A minibinder against the RsmD methyltransferase from Nitrospirota

The surface this binder covers is an exposed strand of the target, together with the helices on either side and a short connecting loop. Much of it is hydrophobic, with charged side chains around the rim. The target is the 16S rRNA (guanine(966)-N(2))-methyltransferase RsmD from Nitrospirota, and the binder is a 63-residue miniprotein. Every structure and binding effect described here was computed, not measured.

Target sequence: MGKVKIIAGALKGKTLKATVTKSLRPTSAKVRESLFNIIREITHGCRFLDLYAGTGAVGLEALSRGAKRVVFVDRSAKAIEAIVSIPAFKISGSCAAFVGVAKSVLKKLENINETFNCIYIDPPYYSDEIENIMPVIASTKVLTAGCHVILEHPAKKQLPHAIGNLITKKQYKYGDISLTVYEFLQD

Starting binder: MKFKPKGVELFKFNGKRYLAMRAYDENNKFLAAQVFEVPLDESEEKAKEKGKKLADEFFKGDE

Folding the sequences together gives this model.
């Protein structure tokens, strides 16, 4: 059983004993800390999507740091059930969690006019899921102007500078993994 | 699609009232959970009906 600890905010020091499945890999504490330093200026009051949530560590950290609303999506019902069983899911007021394939849930979120300032994407590394999902995200109506779309990916993976109106702002390398930060630039 | 009100809970936090609910399909497979604000003076029955309606709208296109 893996342990994941919330780094900062209202839930600082809480340990998540959420289930780790074969297909789940928690984002390291170092990467999570760096992520929230990168997005410090937008985290408080933001609408945050944890797409491919896994243990929910990233989305729960956003919630702890004052995100207004956090939505968790993962195709594993077991993963989502574990997230929603954590007391923090209820304490901060506005959360939702959905079991489903990322593309399908994004469409449903569009249909109910959900919008986000920040989207975190950590798909399985040994698939072409990045290639499949990134064009969908670039065209989804859930984006707001200036939305930060953050992709966690293998450091060796080369990514285009632009995917539709998602423009690379910066990359950060942490050993064998990198974070690429896109910003949605509305025409 | 069948939605069960299992895990439906009303609670207060920071002077506001919330409904927490879970949704399952007709085979008892977990689909979603949501927490949303409800009026302080609303009856429990009416709050739960609103929660069910919201879940129904989210899954309306599930075919």
């Amino acid at each position: 059983m893996g342990k994941v600890k919330i780094i900062a905010g209202a839930l600082k020091g809480k340990t998540l004993k959420a289930t780790v499945t074969k297909s789940l890999r928690p984002t390291s504490a170092k990467v999570r800390e760096s992520l929230f330093n990168i997005i410090r200026e937008i985290t408080h009051g933001c609408r945050f999507l944890d797409l491919y949530a896994g243990t929910g560590a990233v989305g729960l950290e956003a919630l702890s740091r004052g995100a207004k609303r956090v939505v968790f999506v993962d195709r594993s019902a077991k993963a989502i059930e574990a997230i929603v069983s954590i007391p923090a899911f209820k304490i901060s007021g506005s959360c939702a969690a959905f079991v489903g394939v990322a593309k399908s849930v994004l469409k449903k979120l569009e249909n109910i006019n959900e919008t986000f300032n920040c989207i975190y994407i950590d798909p399985p590394y040994y698939s072409d899921e990045i290639e499949n999902i990134m064009p969908v995200i670039a065209s989804t109506k859930v984006l707001t102007a200036g939305c930060h779309v953050i992709l966690e990916h293998p450091a060796k993976k080369q990514l285009p500078h632009a995917i539709g109106n998602l423009i690379t702002k910066k990359q950060y390398k942490y050993g064998d993994i990198s974070l690429t930060v896109y910003e949605f630039l509305q025409d | 699609m069948k939605f069960k009100p299992k895990g439906v809970e009303l609670f207060k936090f920071n002077g506001k009232r919330y409904l927490a609910m879970r949704a399952y399909d007709e085979n008892n497979k977990f689909l979603a959970a949501q927490v949303f604000e409800v009026p302080l003076d609303e009856s429990e029955e009416k709050a739960k009906e609103k929660g069910k309606k919201l879940a129904d709208e989210f899954f309306k296109g599930d075919e």

In the starting model, the binder's fourth strand paired with the target's strand, with backbone hydrogen bonds from Leu31, Ala33 and Val35 to the target's Val99, Ala97 and Cys95. On one side, binder Phe30 lay against the target's Ile80, Glu81, Val84 and Val99, while binder Glu9, Phe11 and Phe13 met the target's Lys90 and Ile91. On the other, Phe58 of the binder's helix covered the target's Phe98, Lys108, Leu109 and Ile112, and binder Asp62 formed a salt bridge with that lysine. Each mutant was made from the best design so far and compared with it.

The first mutant, R22S/A32E, made for a much worse predicted binder. Binder Arg22 had only grazed the target's Val84 and Ser85, while Ala32 had sat against the target's Phe98. The mutant could not be placed reliably, so there were no new contacts to read. A carboxylate pressed against an aromatic face is a plausible cause, though the loss of the arginine could also have mattered.

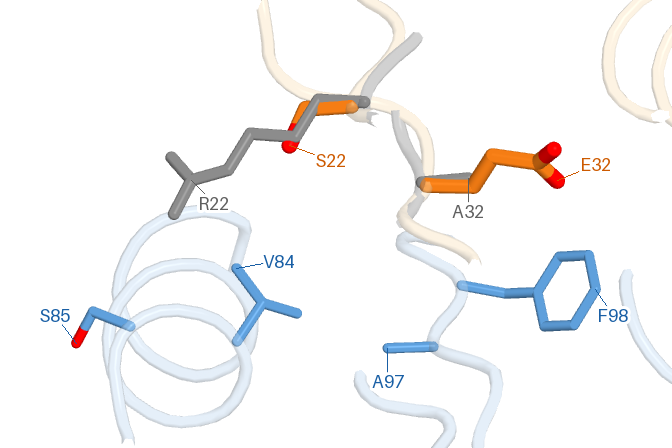
Close-up of A32E and R22S near the target's Val84, Ser85, Ala97 and Phe98, with old side chains in gray, new ones in orange and target residues in blue. Only one of the repeated predictions is pictured each time, with dashes for its possible hydrogen bonds; a bond that most other predictions lack is treated as absent in the text.

As far as predicted binding went, L19F/L54Y was beneficial, and it became the best design so far. Neither binder leucine had made a lasting contact, nor did the new Phe19. Tyr54, however, reached from the binder's helix to lie against the target's Phe98 and Ile112 and hydrogen-bond to its Arg69 and Glu114. Binder Tyr18 and Gln34 lost contacts with the target's Gly93 and Phe98, respectively. Tyrosine seems well suited to a greasy patch with a charged edge, although an internal contribution from Phe19 cannot be excluded.

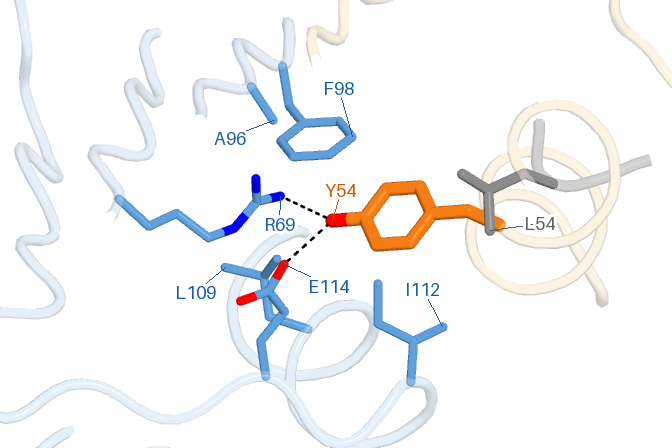
Close-up of L54Y with the target's Arg69, Phe98, Ile112 and Glu114.

The L31K/Y54E mutant, modelled with the target, was seemingly a far weaker binder. Binder Lys31 kept the backbone hydrogen bond to the target's Val99, but Glu54 retained none of the tyrosine's contacts. Binder Phe58 also came away from the target's Leu109, and Arg22 lost a hydrogen bond to the backbone of the target's Val84. Removing the ring at 54 is the likelier explanation, but the mutations were not separated.

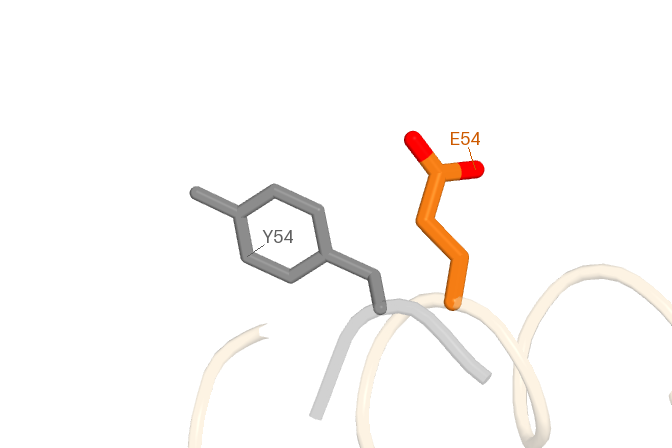
Close-up of Y54E, with the previous binder superposed on the new pose and no target residue near enough to be drawn.

With Q34L/Y54F, the modelled complex seemed more loosely bound. Binder Leu34 gained a contact with the target's Phe98, and Tyr18 returned to the target's Gly93. Phe54 still touched the target's Ile112, but it had left Phe98 and had no hydroxyl to offer Arg69 or Glu114. This suggests that the polar tip of the tyrosine mattered, with the caveat that position 34 changed too.

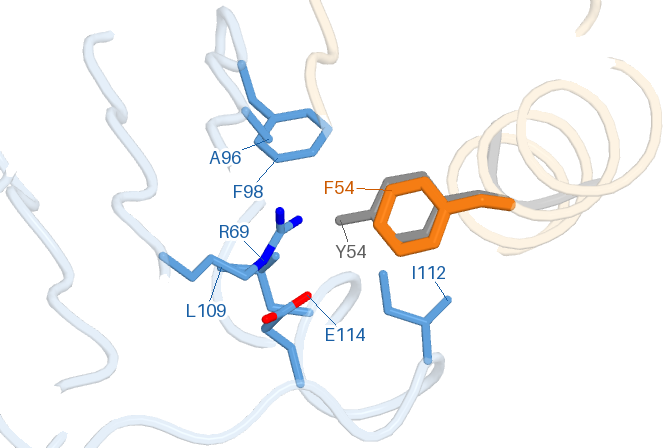
Close-up of Y54F with the target's Arg69, Phe98, Ile112 and Glu114.

Introduced into the best design so far, A33Y produced a large loss in predicted binding. Binder Ala33 had tucked its methyl against the target's Val84 and Phe89 while its backbone paired with Ala97. No dependable complex emerged for the mutant. There is probably no room for a ring here without prying the paired strands apart.

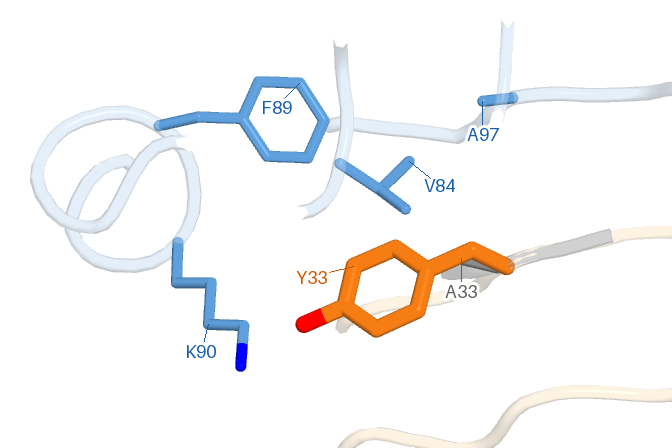
Close-up of A33Y with the target's Val84, Phe89, Lys90 and Ala97.

D62W made for a much worse binder in the prediction. Binder Trp62 still lay along the target's Lys108, but the aspartate's salt bridge was gone, as was the hydrogen bond from binder Arg22 to the backbone of the target's Val84. At this rim position, a complementary charge appears to be worth more than a large nonpolar surface.

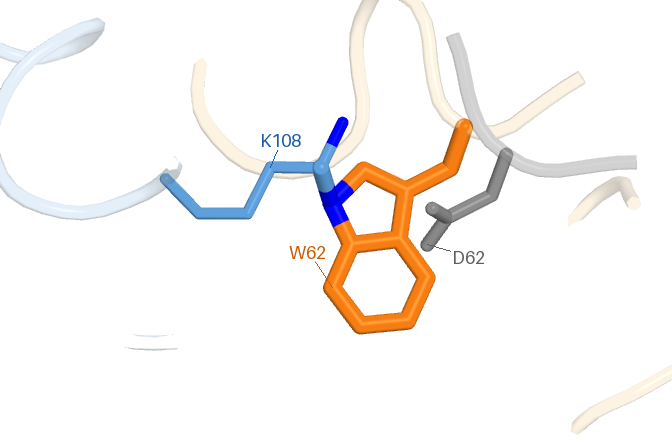
Close-up of D62W with the target's Lys108.

For computed binding, F30Y/F36Y was strongly detrimental. Binder Phe30 had nestled among the target's Ile80, Glu81, Val84 and Val99, whereas Phe36 only brushed its Arg69 and Ser94. The mutant's position on the target was too uncertain to interpret. Of the two added hydroxyls, the one at 30 is more suspect, since it would enter a largely hydrophobic site.

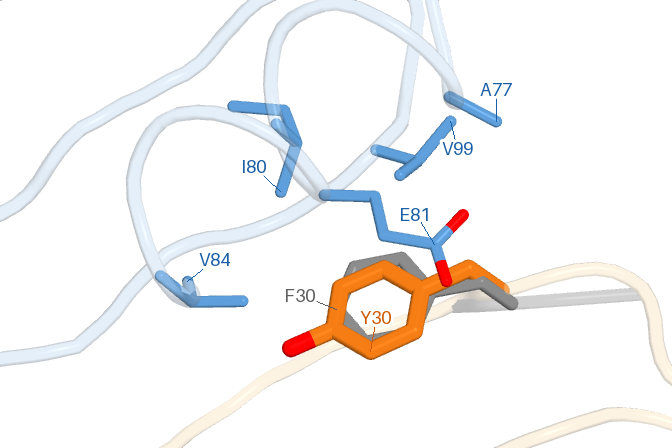
Close-up of F30Y with the target's Ala77, Ile80, Glu81, Val84 and Val99.

The F13H mutant appeared to be a stronger binder in the model and became the best design so far. Binder His13 rested against the target's Ile91 just as the phenylalanine had, so the contacts do not explain the gain. A smaller, more polar ring may simply be more comfortable at the edge of the interface.

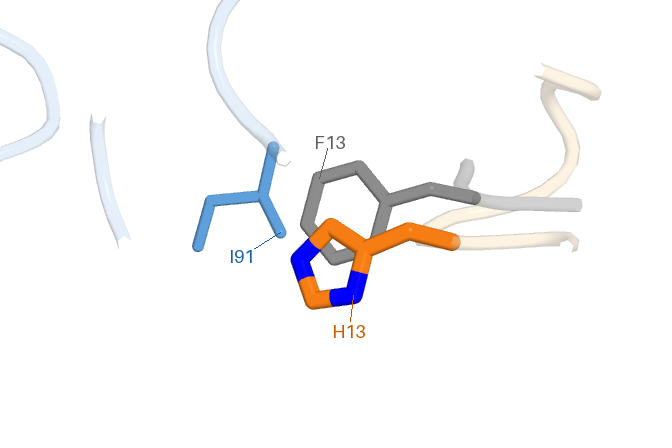
Close-up of F13H with the target's Ile91.

With F30L/F58L, the predicted complex seemed much more loosely bound. Binder Leu30 kept only the target's Glu81, losing Ile80, Val84 and Val99. Leu58 held on to the target's Phe98 and Ile112 but no longer reached Val105, Lys108 or Leu109. Binder Tyr54 also lost most of its contacts, and Gln34 replaced it as the partner of the target's Arg69. Leucine looks too small to fill either site, though the blame cannot be apportioned.

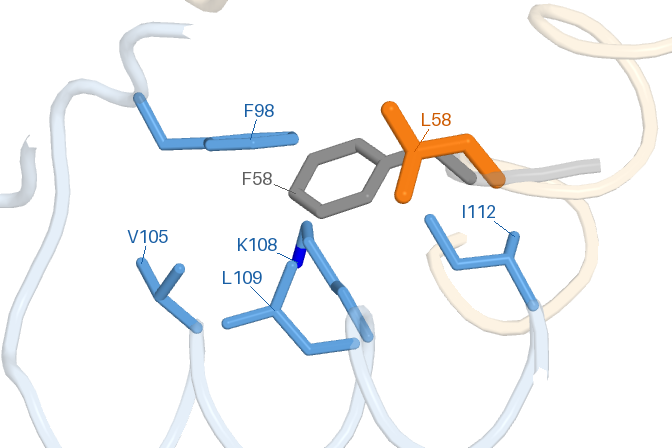
Close-up of F58L with the target's Phe98, Val105, Lys108, Leu109 and Ile112.

E9K/A32K brought a large loss in predicted binding. The mutant had no trustworthy placement, but the old contacts suggest two problems. Binder Glu9 had formed a salt bridge with the target's Lys90, which a lysine would repel, and Lys32 put a long, charged side chain where a methyl had met the target's Phe98.

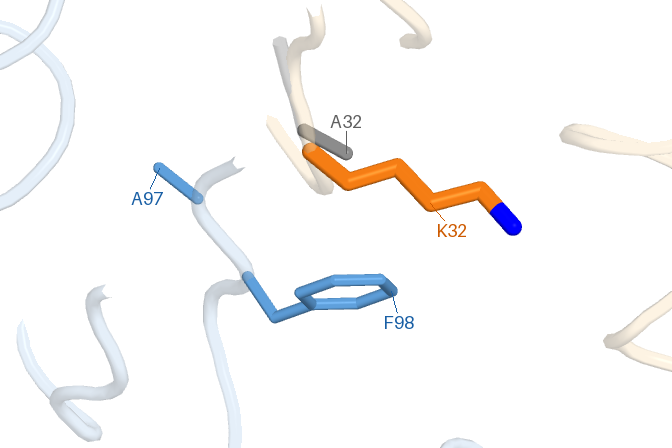
Close-up of A32K with the target's Ala97 and Phe98.

Against the target, F30W/V35H was predicted to make a far worse binder. Binder Val35 had touched the target's Phe89 and Lys90 while pairing with the backbone of Cys95, and Phe30 had filled the site around the target's Val84. Again no credible complex was obtained. Tryptophan may overfill its site, histidine may be too polar and bulky beside Phe89, or both.

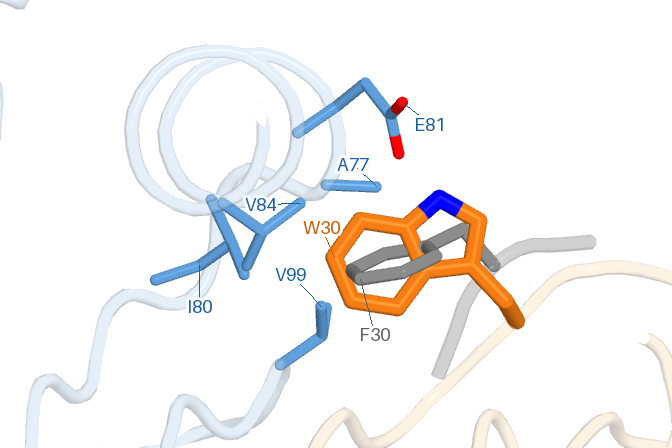
Close-up of F30W with the target's Ala77, Ile80, Glu81, Val84 and Val99.

F36I was essentially neutral for predicted binding and was not kept. Binder Phe36 had skimmed the target's Ser94, and isoleucine did little more with Ser94 and Arg69. This position seems peripheral, which strengthens the suspicion that position 30 was the trouble in F30Y/F36Y.

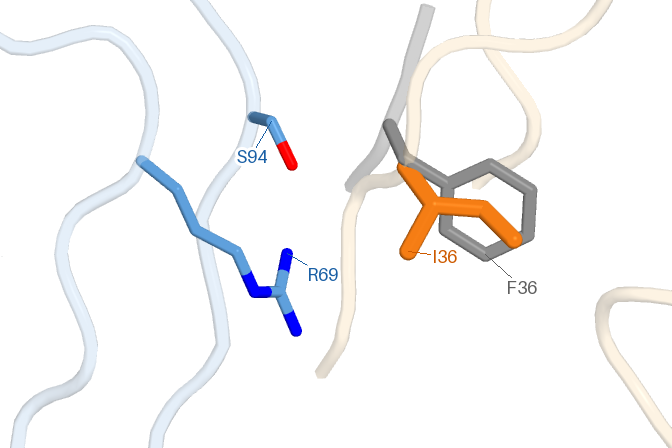
Close-up of F36I with the target's Arg69 and Ser94.

Modelled in the complex, A20Q/A32L was seemingly a weaker binder. Binder Leu32 stayed against the target's Phe98, and Gln20 came lightly into contact with its Val84, Phe89 and Lys90. Binder Phe11, Lys29 and Gln34 picked up the target's Ile91, Ala77 and Arg69, respectively, but the Glu9 salt bridge and the Tyr54 hydrogen bonds disappeared. The extra bulk may have shifted the binder enough to trade good interactions for poorer ones.

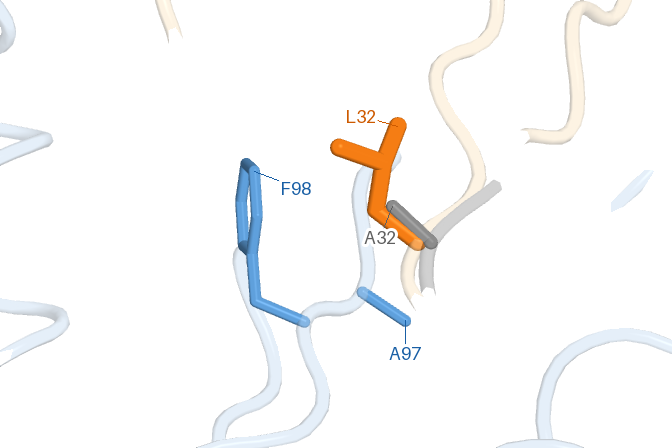
Close-up of A32L with the target's Ala97 and Phe98.

With A32V alone, the computed complex seemed far looser. Binder Val32 still met the target's Phe98, but binder Phe30, Tyr54 and Phe58 lost the target's Val84, Glu114 and Leu109, respectively. A small addition in the middle thus disturbed both flanks, presumably by acting as a wedge. The leucine-containing mutant had suffered less, so branching close to the backbone may matter as well as size.

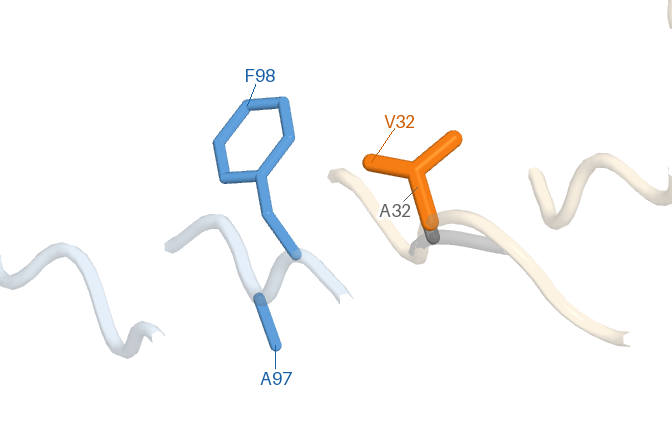
Close-up of A32V with the target's Ala97 and Phe98.

F11Y/F58Y produced a gain in predicted binding and became the best design so far. Binder Tyr11 remained against the target's Lys90 and added a hydrogen bond to its backbone. Tyr58 covered the same target residues as the phenylalanine had: Phe98, Val105, Lys108, Leu109 and Ile112. The new hydrogen bond is the visible difference, although neither mutation was tested alone.

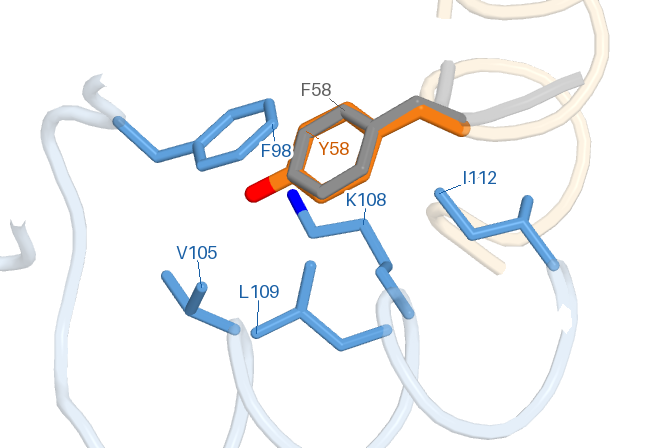
Close-up of F58Y with the target's Phe98, Val105, Lys108, Leu109 and Ile112.

A20P made for a much worse modelled binder. Binder Ala20 had been only just within reach of the target's Lys90, and proline made no consistent contact. The Glu9 salt bridge broke, and binder Tyr58 and Asp62 lost nonpolar contacts with the target's Val105 and Lys108, while Gln34 gained the target's Arg69 and Ala96. Proline lacks the amide hydrogen used in strand pairing, so it probably distorted the binder's own sheet.

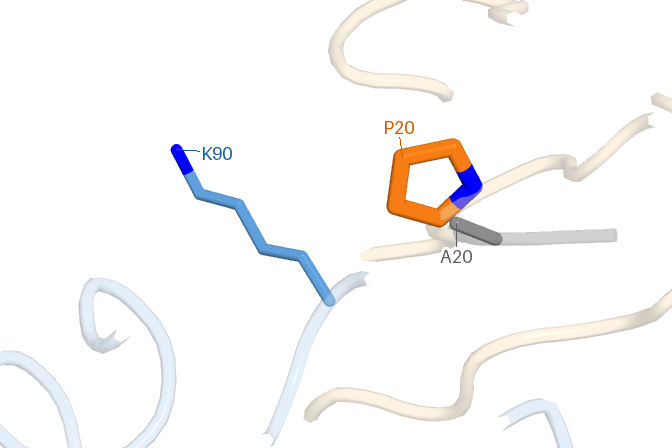
Close-up of A20P with the target's Lys90.

For predicted binding, M21V/Q34L was highly detrimental. Binder position 21 stayed off the target, and Leu34, like the glutamine, made only glancing contacts around the target's Cys95 and Ala96. The larger changes were elsewhere. Binder Tyr54 lost the target's Arg69, Phe98 and Ile112, Tyr58 formed hydrogen bonds to Arg69 and Glu114, and binder Glu37 paired with the backbone of the target's Gly93. The binder's helix had apparently shifted, perhaps because the packing beneath it had changed.

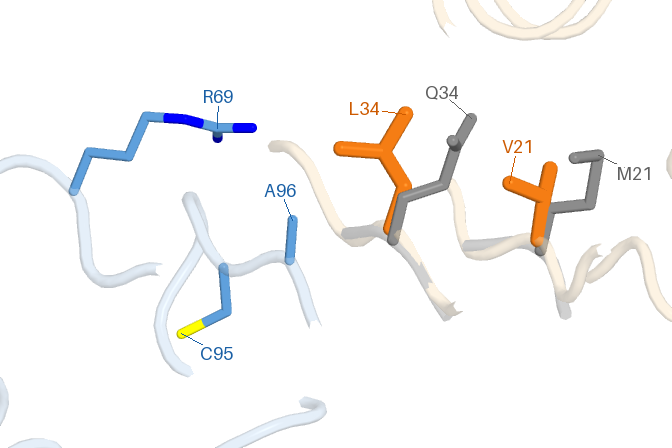
Close-up of Q34L and M21V with the target's Arg69, Cys95 and Ala96.

The Y18W/A20S mutant was seemingly no different as a binder in the model, and it was not kept. Binder Trp18 lay over the target's Gly93 as the tyrosine had, and Ser20 remained at the fringe of the target's Lys90. A different aromatic ring and a small polar side chain seem to have been tolerated without adding anything.

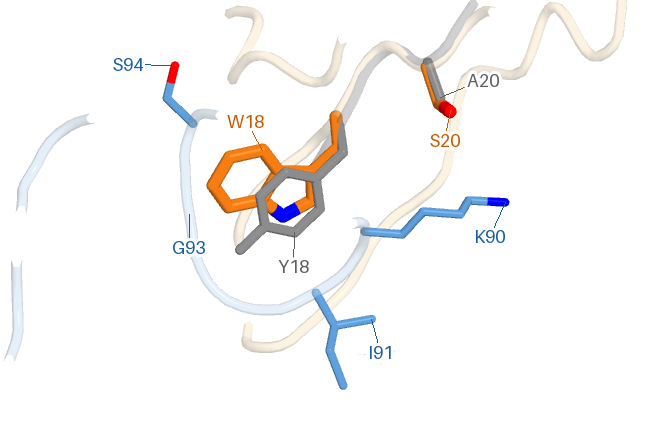
Close-up of Y18W and A20S with the target's Lys90, Ile91, Gly93 and Ser94.

The best design overall therefore carried F11Y/F13H/L19F/L54Y/F58Y. It was predicted to bind far better than the starting design, and its interface was modelled with confidence.

Final binder: MKFKPKGVELYKHNGKRYFAMRAYDENNKFLAAQVFEVPLDESEEKAKEKGKKYADEYFKGDE

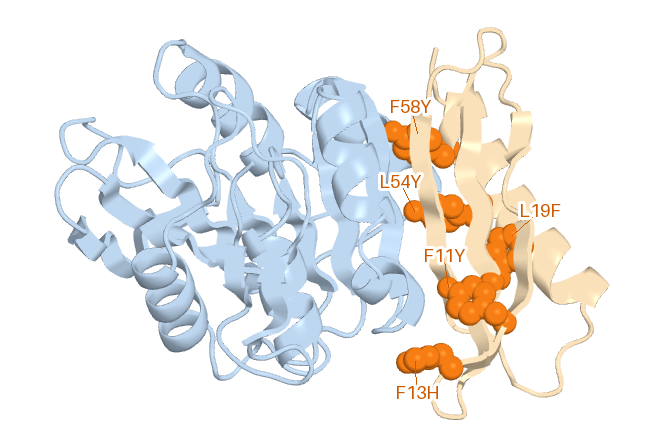
The whole final complex, with the target in pale blue, the binder in pale orange and the side chains that differ from the start as orange spheres.

For this target, the predictions favor a binder strand that pairs closely with the backbone of the target's Cys95, Ala97 and Val99, with alanine at binder positions 32 and 33 and valine at 35. Aromatic rings hold the flanks. Phenylalanine at binder position 30 suits the site around the target's Ile80, Val84 and Val99, and every mutant that replaced it fared much worse, though always alongside another mutation. Across the strand, the models favor a full-sized ring at 58 over the target's Phe98, Leu109 and Ile112, and a tyrosine at 54 whose hydroxyl can reach Arg69 and Glu114.

At the rim, they favor acidic residues at binder positions 9 and 62 opposite the target's Lys90 and Lys108, a tyrosine at 11 to reach the Lys90 backbone, and histidine at 13 beside the target's Ile91. Binder positions 18 and 36 appear more forgiving. The predictions argue against added bulk or charge at 32, a ring at 33, proline in the supporting sheet, and giving up a salt bridge or hydrogen bond for hydrophobic contact alone.